Designing a minibinder against a clostridial tautomerase

The binder covers a patch of a tautomerase enzyme from Clostridia made up of an exposed loop near the N-terminus, parts of nearby helices and a second loop. This surface mixes charged side chains with a few nonpolar and aromatic ones. The binder, a 94-residue miniprotein, meets it mainly through helices 3 and 4. All structures here are computer models, and every effect on binding is predicted from them rather than measured.

Target sequence: MPCINIRLRREGVQLDIKGFAHKLAQQMDIEVERINIIVDYYDETDAFMGSNADQLIIILWISERNEKQFIKNLVKSTADLAKKYFHKEGRSTAVMCNLIKEGHLFISNQIKKEE

Starting binder: SNRPFSDAEMKEALDILIKGVTVEVVDRFMEEVKKKDVSKTDYNIIRRVAGSIRAAVEDGEKESLEVTLKGFAIWLREKGLNAVLREFVALANQ

Predicted starting complex, target first:
Amino acid sequence: MPCINIRLRREGVQLDIKGFAHKLAQQMDIEVERINIIVDYYDETDAFMGSNADQLIIILWISERNEKQFIKNLVKSTADLAKKYFHKEGRSTAVMCNLIKEGHLFISNQIKKEE
Amino acid sequence: SNRPFSDAEMKEALDILIKGVTVEVVDRFMEEVKKKDVSKTDYNIIRRVAGSIRAAVEDGEKESLEVTLKGFAIWLREKGLNAVLREFVALANQ
């Protein structure tokens, strides 16, 4: 279950977060219900980005039990799609992936509903 | 005119944009925006979103295009850039 936190400067443009999630799921060949996305907006006065004022910062959590190539593809697909869906083409993008060790993840069974 | 769009006018405007926006319309729109007295901050947002619209048109991404056009139109009204939105609609309606 990928968990994705997207940090964006608040500009007031409504974003197609659902469209982003669906396209990511399609590219990764997983069910969209396995994806969790939260956009955390920051105001200009709450952040310092050096020379990258419009930088897109993405923090990703995923279980270490996933295949290494799948994790790499997820990182790349997330970065590429987020630039498009959040109107940050040509901006610096950082994706930081945190691997969750076996035994360090609890998920309720409500996500185990059939297909 | 920079008169605010009503909700009814916004619905009509969005229909026109969805049906009429092309790569040429976006390019002409950006040329007209350069002539307007728009803050640097607003101009940069307009340019980035217009770029996303242009790409969605080129790629045939209909759902992404519609959602992006709606978000952009609402944002223009909220920022008091109703004259900019009117220009975009006029270009798409040719």

Every substitution is in the binder, and each variant is compared with the reference, the best design so far.

The R48G variant is predicted to bind more strongly than the starting design. On helix 3, R48 forms salt bridges with target E11 and D54 and contacts H87, but also lies near the target's positive K88 and R91. Glycine gives up nearly all of this, while binder S52 gains hydrogen bonds to the target backbone at K84 and H87, and binder A55 settles against K84. Removing a bulky, partly repelled side chain probably lets the helix seat better. R48G joins the reference.

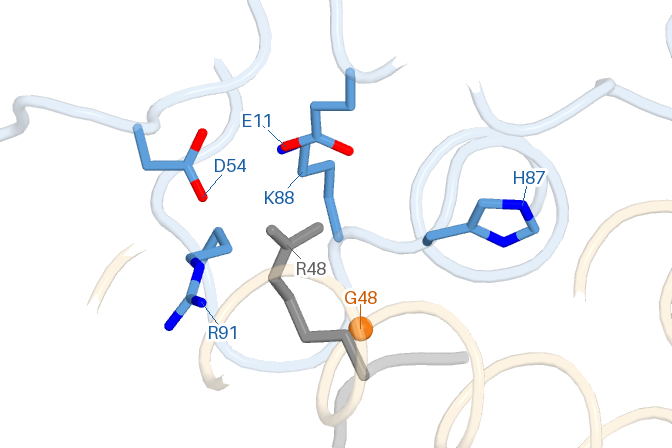
R48G with target E11, D54, H87, K88 and R91, showing the old side chain in gray, the new in orange and the target's residues in blue. Throughout, dashed lines are the polar contacts of just the one model drawn; a bond that most other predictions lack is treated as absent in the text.

Following V67R, the modelled complex shows impaired binding. On helix 4, valine rests against target D16. Arginine adds a salt bridge to it, but binder S64 loses its own hydrogen bond to D16. An exposed ion pair may not repay the cost of immobilizing and desolvating a long side chain.

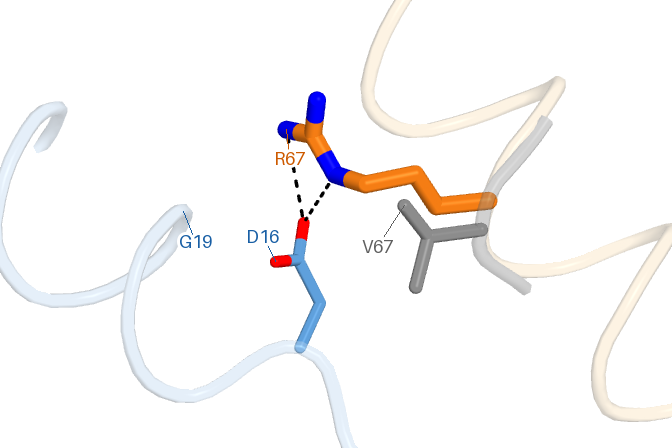
V67R with target D16 and G19.

In a word, the prediction for I45T with V67F is better. T45, on helix 3, keeps isoleucine's contact with target E11 and adds a hydrogen bond, while F67 spreads across target Q14, L15 and D16. Binder N44 gains a hydrogen bond to target R91, and the S64 bond to D16 goes. Either substitution could be responsible, and both are carried forward.

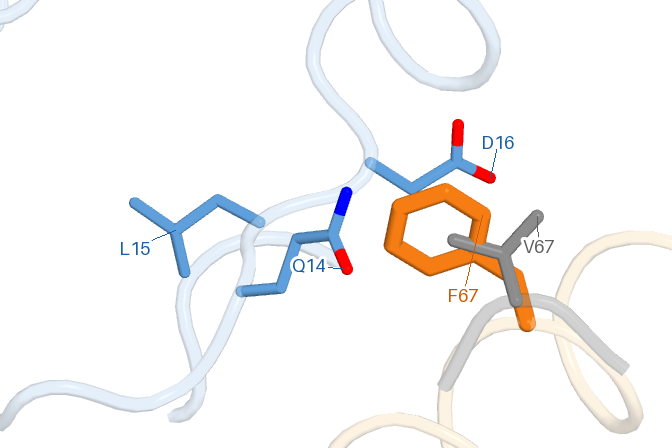
V67F with target Q14, L15 and D16.

The computed outcome of G71N is no real change. G71, on helix 4, only grazes target V13, whereas asparagine reaches target Q14. The added contact seems worth little, so glycine stays.

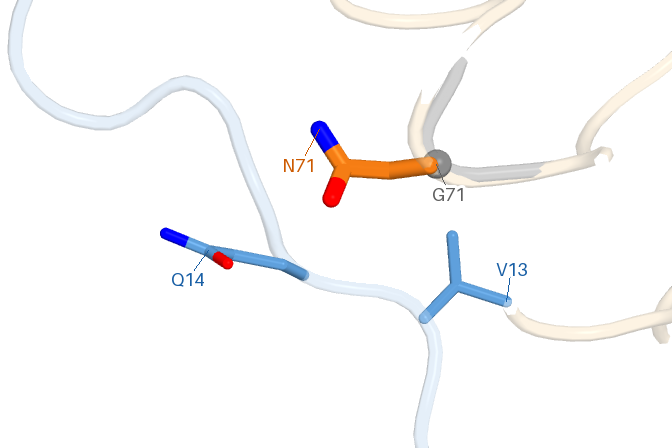
G71N with target V13 and Q14.

The variant combining V49Q and A55H, both on helix 3, is a weaker predicted binder. Q49 touches target V13 and H87 as valine does, but puts a polar amide against a nonpolar partner. H55 stays on target K84 and adds a hydrogen bond to E89, while binder S64 loses contact with target Y85. The two effects cannot be separated.

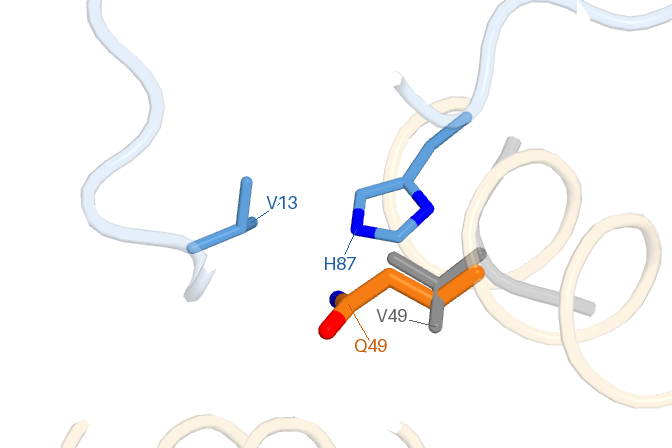
V49Q with target V13 and H87.

After T41S, predicted binding is about the same. Threonine, on helix 3, hardly reaches target R9 and E44. Serine makes a hydrogen bond to R9, which may be too exposed to water to add much.

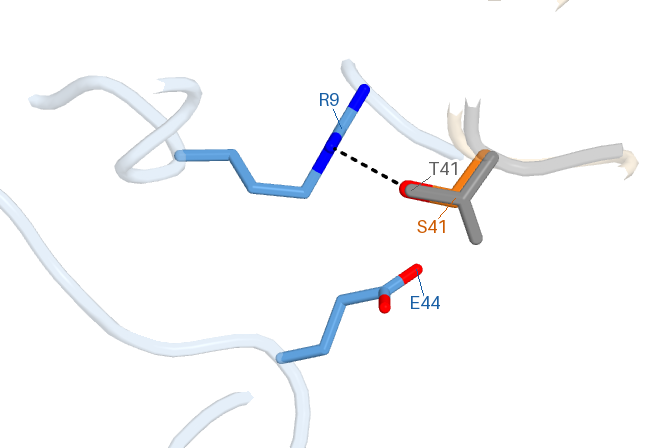
T41S with target R9 and E44.

For E61K, the computed verdict is far worse. E61, in the loop between helices 3 and 4, forms a salt bridge with target K23, and lysine turns that attraction into repulsion. Binder T41 gains a hydrogen bond to target E44, but S52, A55 and S64 lose contacts with target H87, K84 and Y85, respectively. The charge reversal appears to unsettle much of the interface.

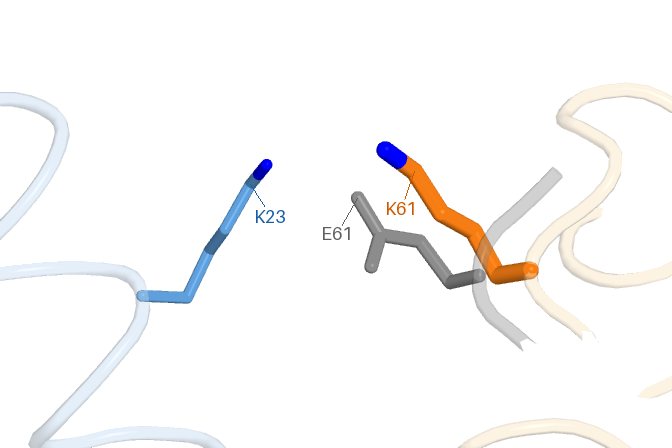
E61K with target K23.

The predicted effect of S64H on engagement of the target is an improvement. Serine, on helix 4, touches only target Y85. Histidine keeps that contact, rests against target D16 and restores a hydrogen bond to it, plausibly because it is long enough to span both residues. S64H enters the reference.

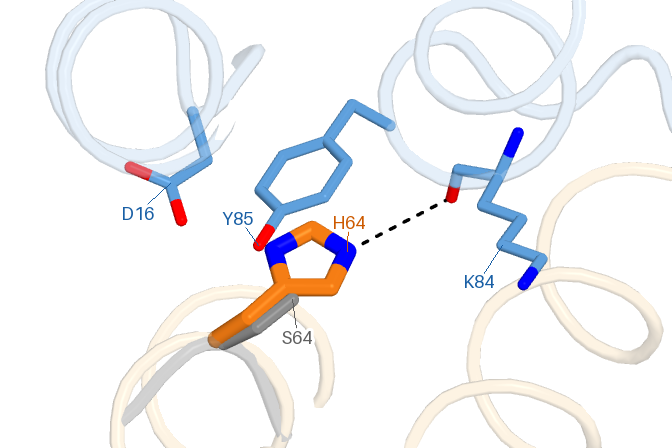
S64H with target D16, K84 and Y85.

The G71M variant is an equivalent binder in the model. Like asparagine, methionine reaches target Q14 where glycine does not, so neither polar nor nonpolar contact there brings a clear gain.

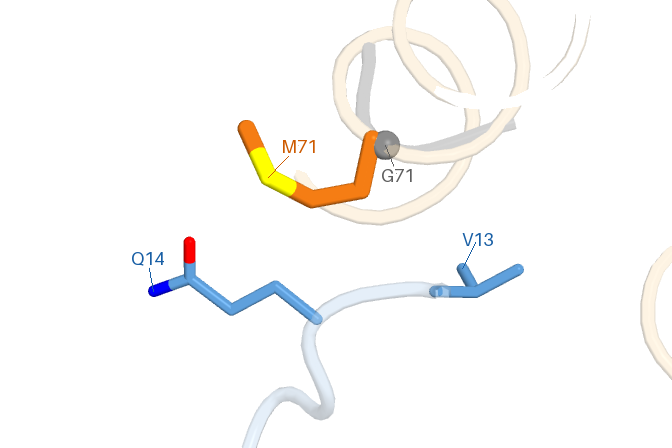
G71M with target V13 and Q14.

With F67L, computed binding is essentially unchanged. Leucine gives up the ring's contacts with target Q14 and L15 and only brushes D16. Phenylalanine stays, but its broad footprint appears dispensable, at least with H64 present.

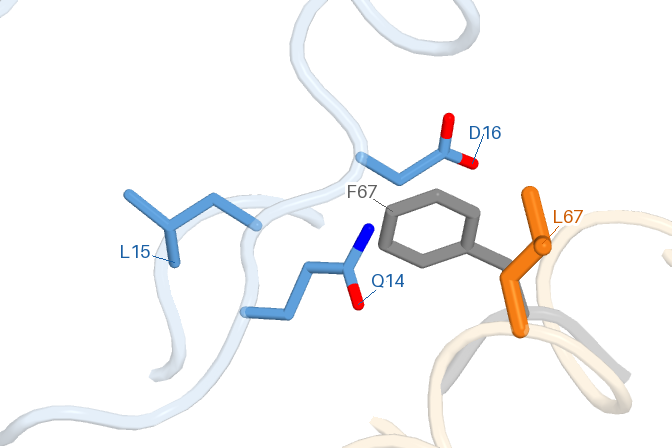
F67L with target Q14, L15 and D16.

T45Y, summed up briefly, is predicted to be much worse. Tyrosine still touches target E11 but lacks threonine's hydrogen bond. Binder V49 also loses target V13, and binder W75 loses its hydrogen bond to the E11 backbone. The large ring probably pushes this target loop away from the binder.

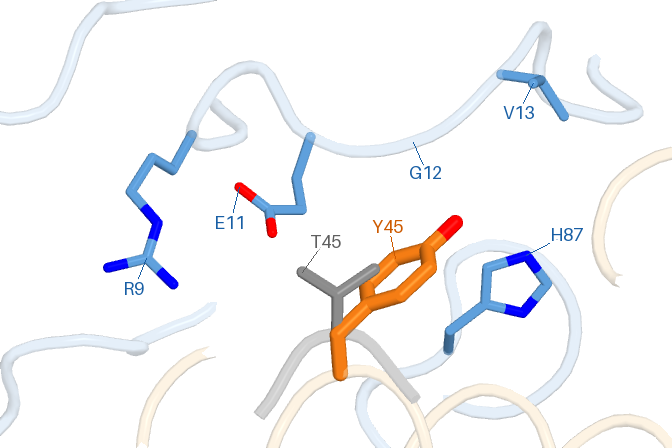
T45Y with target R9, E11, G12, V13 and H87.

The modelled result of H64N is little change. Asparagine packs less against target D16, yet keeps the hydrogen bond to it and the contact with target Y85. This suggests that linking the two residues matters more than having a ring. Histidine is retained.

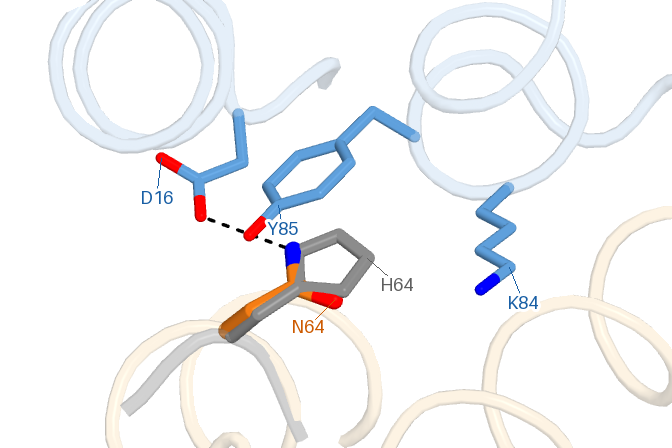
H64N with target D16, K84 and Y85.

The T45H variant is expected to bind far more weakly than the reference. Histidine preserves the hydrogen bond to target E11 and reaches V13, but binder V49 again loses V13. Binder N44 now bonds to target R91 through backbone instead. Since both rings fare badly with or without the E11 bond, bulk is the likely problem.

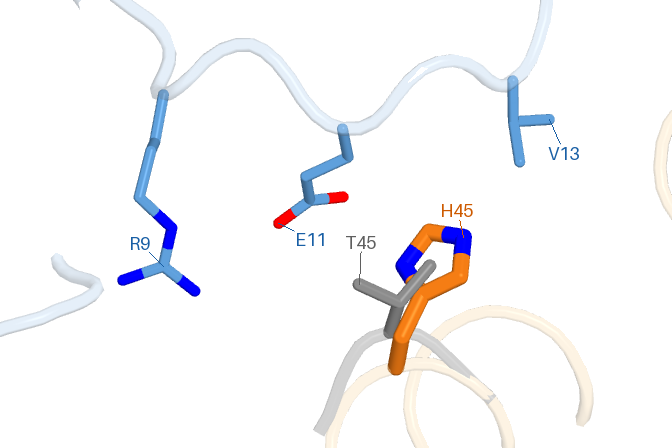
T45H with target R9, E11 and V13.

Following G48T with F67Y, predicted binding is severely impaired. T48 presses on target H87, which glycine scarcely meets, and Y67 keeps phenylalanine's contacts while adding a hydrogen bond to the target's L15 backbone. Binder S52 loses its bond to the H87 backbone, A55 leaves target K84, and E61 packs less on target K23. The first two losses undo gains seen with R48G, which points toward crowding at 48, although neither substitution is tested alone.

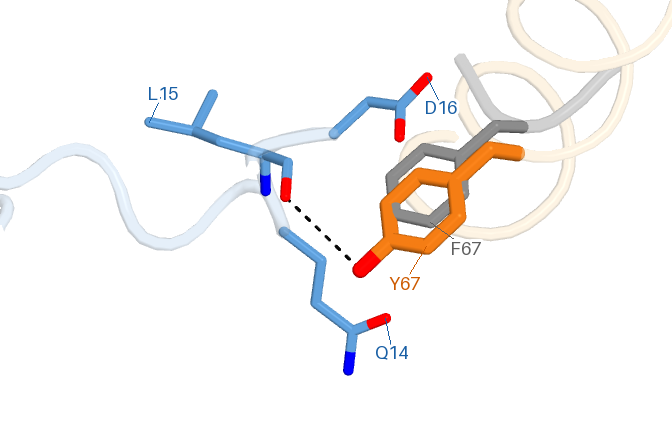
F67Y with target Q14, L15 and D16.

The one-word forecast for S52Q is worse. Serine, on helix 3, hydrogen-bonds to the target's H87 side chain and to the backbone of K84 and H87. Glutamine instead bonds to the backbone of Y85, F86 and H87 and packs more widely. The contacts alone do not explain the loss, though a short side chain may allow a closer fit.

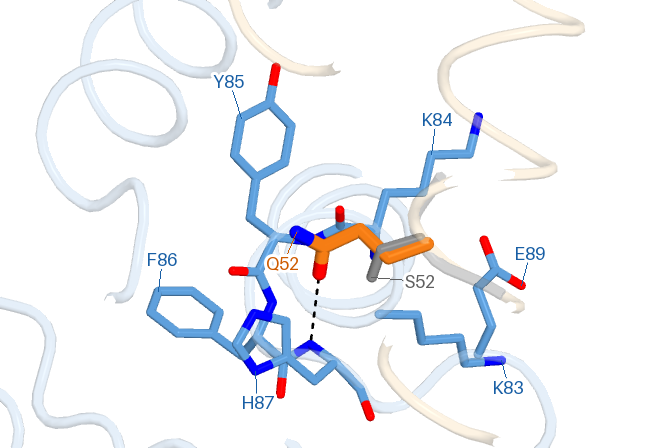
S52Q with target K83, K84, Y85, F86, H87 and E89.

The outcome of F67L with G71K is a predicted loss. L67 touches only target D16, giving up Q14 and L15, while K71 packs against and hydrogen-bonds to Q14. Because F67L alone is neutral, the lysine or the combination is the likely cause, though the contacts do not show why.

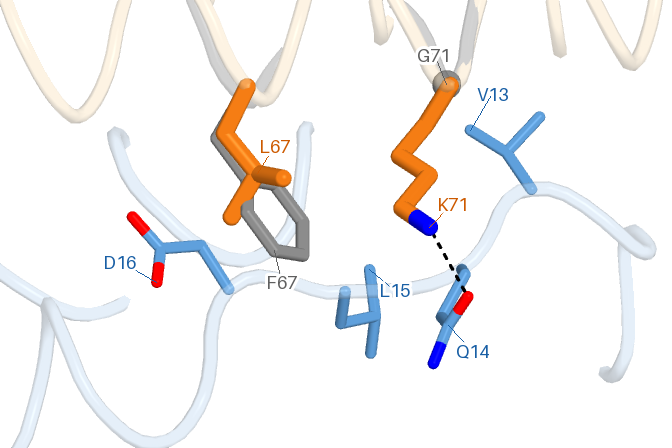
F67L and G71K with target V13, Q14, L15 and D16.

The T41R variant roughly matches the reference in predicted binding. Unlike threonine, arginine forms a salt bridge with target E44 and a hydrogen bond to the R10 backbone. It also approaches the target's positive R9, and binder N44 loses its bond to target R91, so gains and losses may cancel.

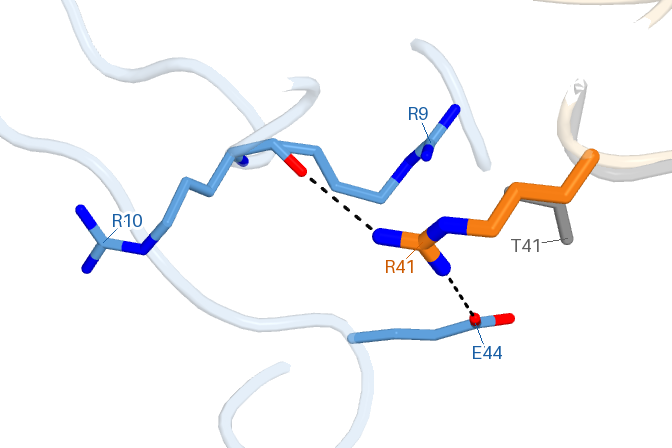
T41R with target R9, R10 and E44.

After R47Q, the complex shows no appreciable change in computed binding. R47, on helix 3, sits near the like charge of target R91, which glutamine hardly touches. Binder N44 switches to a backbone hydrogen bond with R91. The repulsion seems to cost little, and arginine remains.

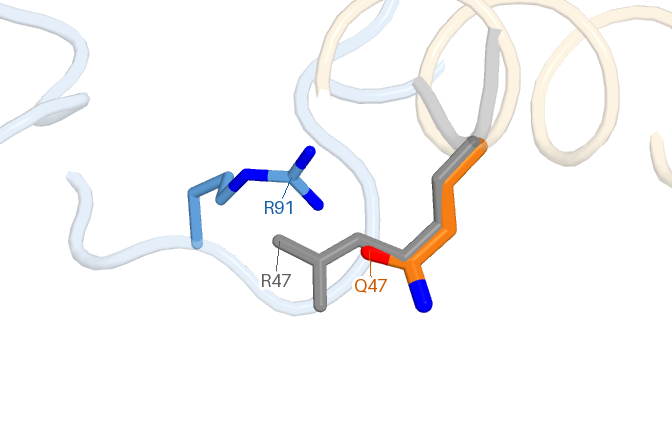
R47Q with target R91.

The best design carries I45T, R48G, S64H and V67F. It is predicted to bind far better than the starting design, and its interface is modelled with confidence.

Final binder: SNRPFSDAEMKEALDILIKGVTVEVVDRFMEEVKKKDVSKTDYNTIRGVAGSIRAAVEDGEKEHLEFTLKGFAIWLREKGLNAVLREFVALANQ

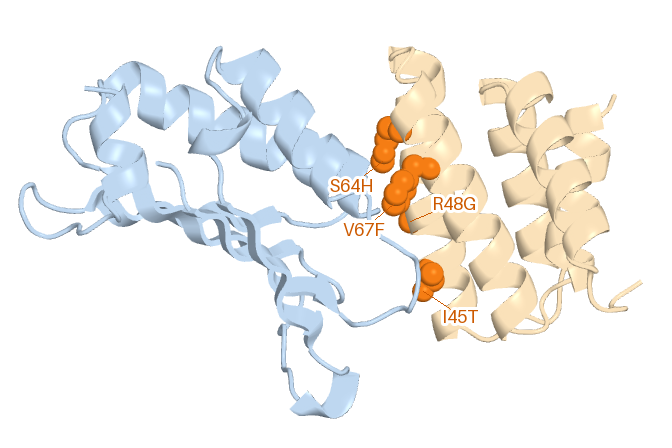
The final complex, with the target in pale blue, the binder in pale orange and side chains that differ from the start as orange spheres.

For this target, the predictions favor small side chains along the binding face of helix 3: threonine at 45 beside target E11, glycine at 48 beside H87, and serine at 52 against the backbone of K84 and H87. The best design also keeps nonpolar V49 on target V13 and H87, A55 on K84, and W75 along E11 to V13. An acidic residue at 61 suits target K23, and binder D59 pairs similarly with target K84. On helix 4, the models favor histidine or asparagine at 64 to link target D16 and Y85, and a hydrophobic phenylalanine or leucine at 67.

The predictions argue most strongly against rings at 45 and a positive charge at 61. They also disfavor glutamine at 52, arginine at 48 or 67 and, less certainly, threonine at 48 and lysine at 71. Single substitutions tried at 41, 47 and 71 make little difference. Overall, the models favor a close fit that preserves neighboring contacts over an extra hydrogen bond or salt bridge from a larger side chain.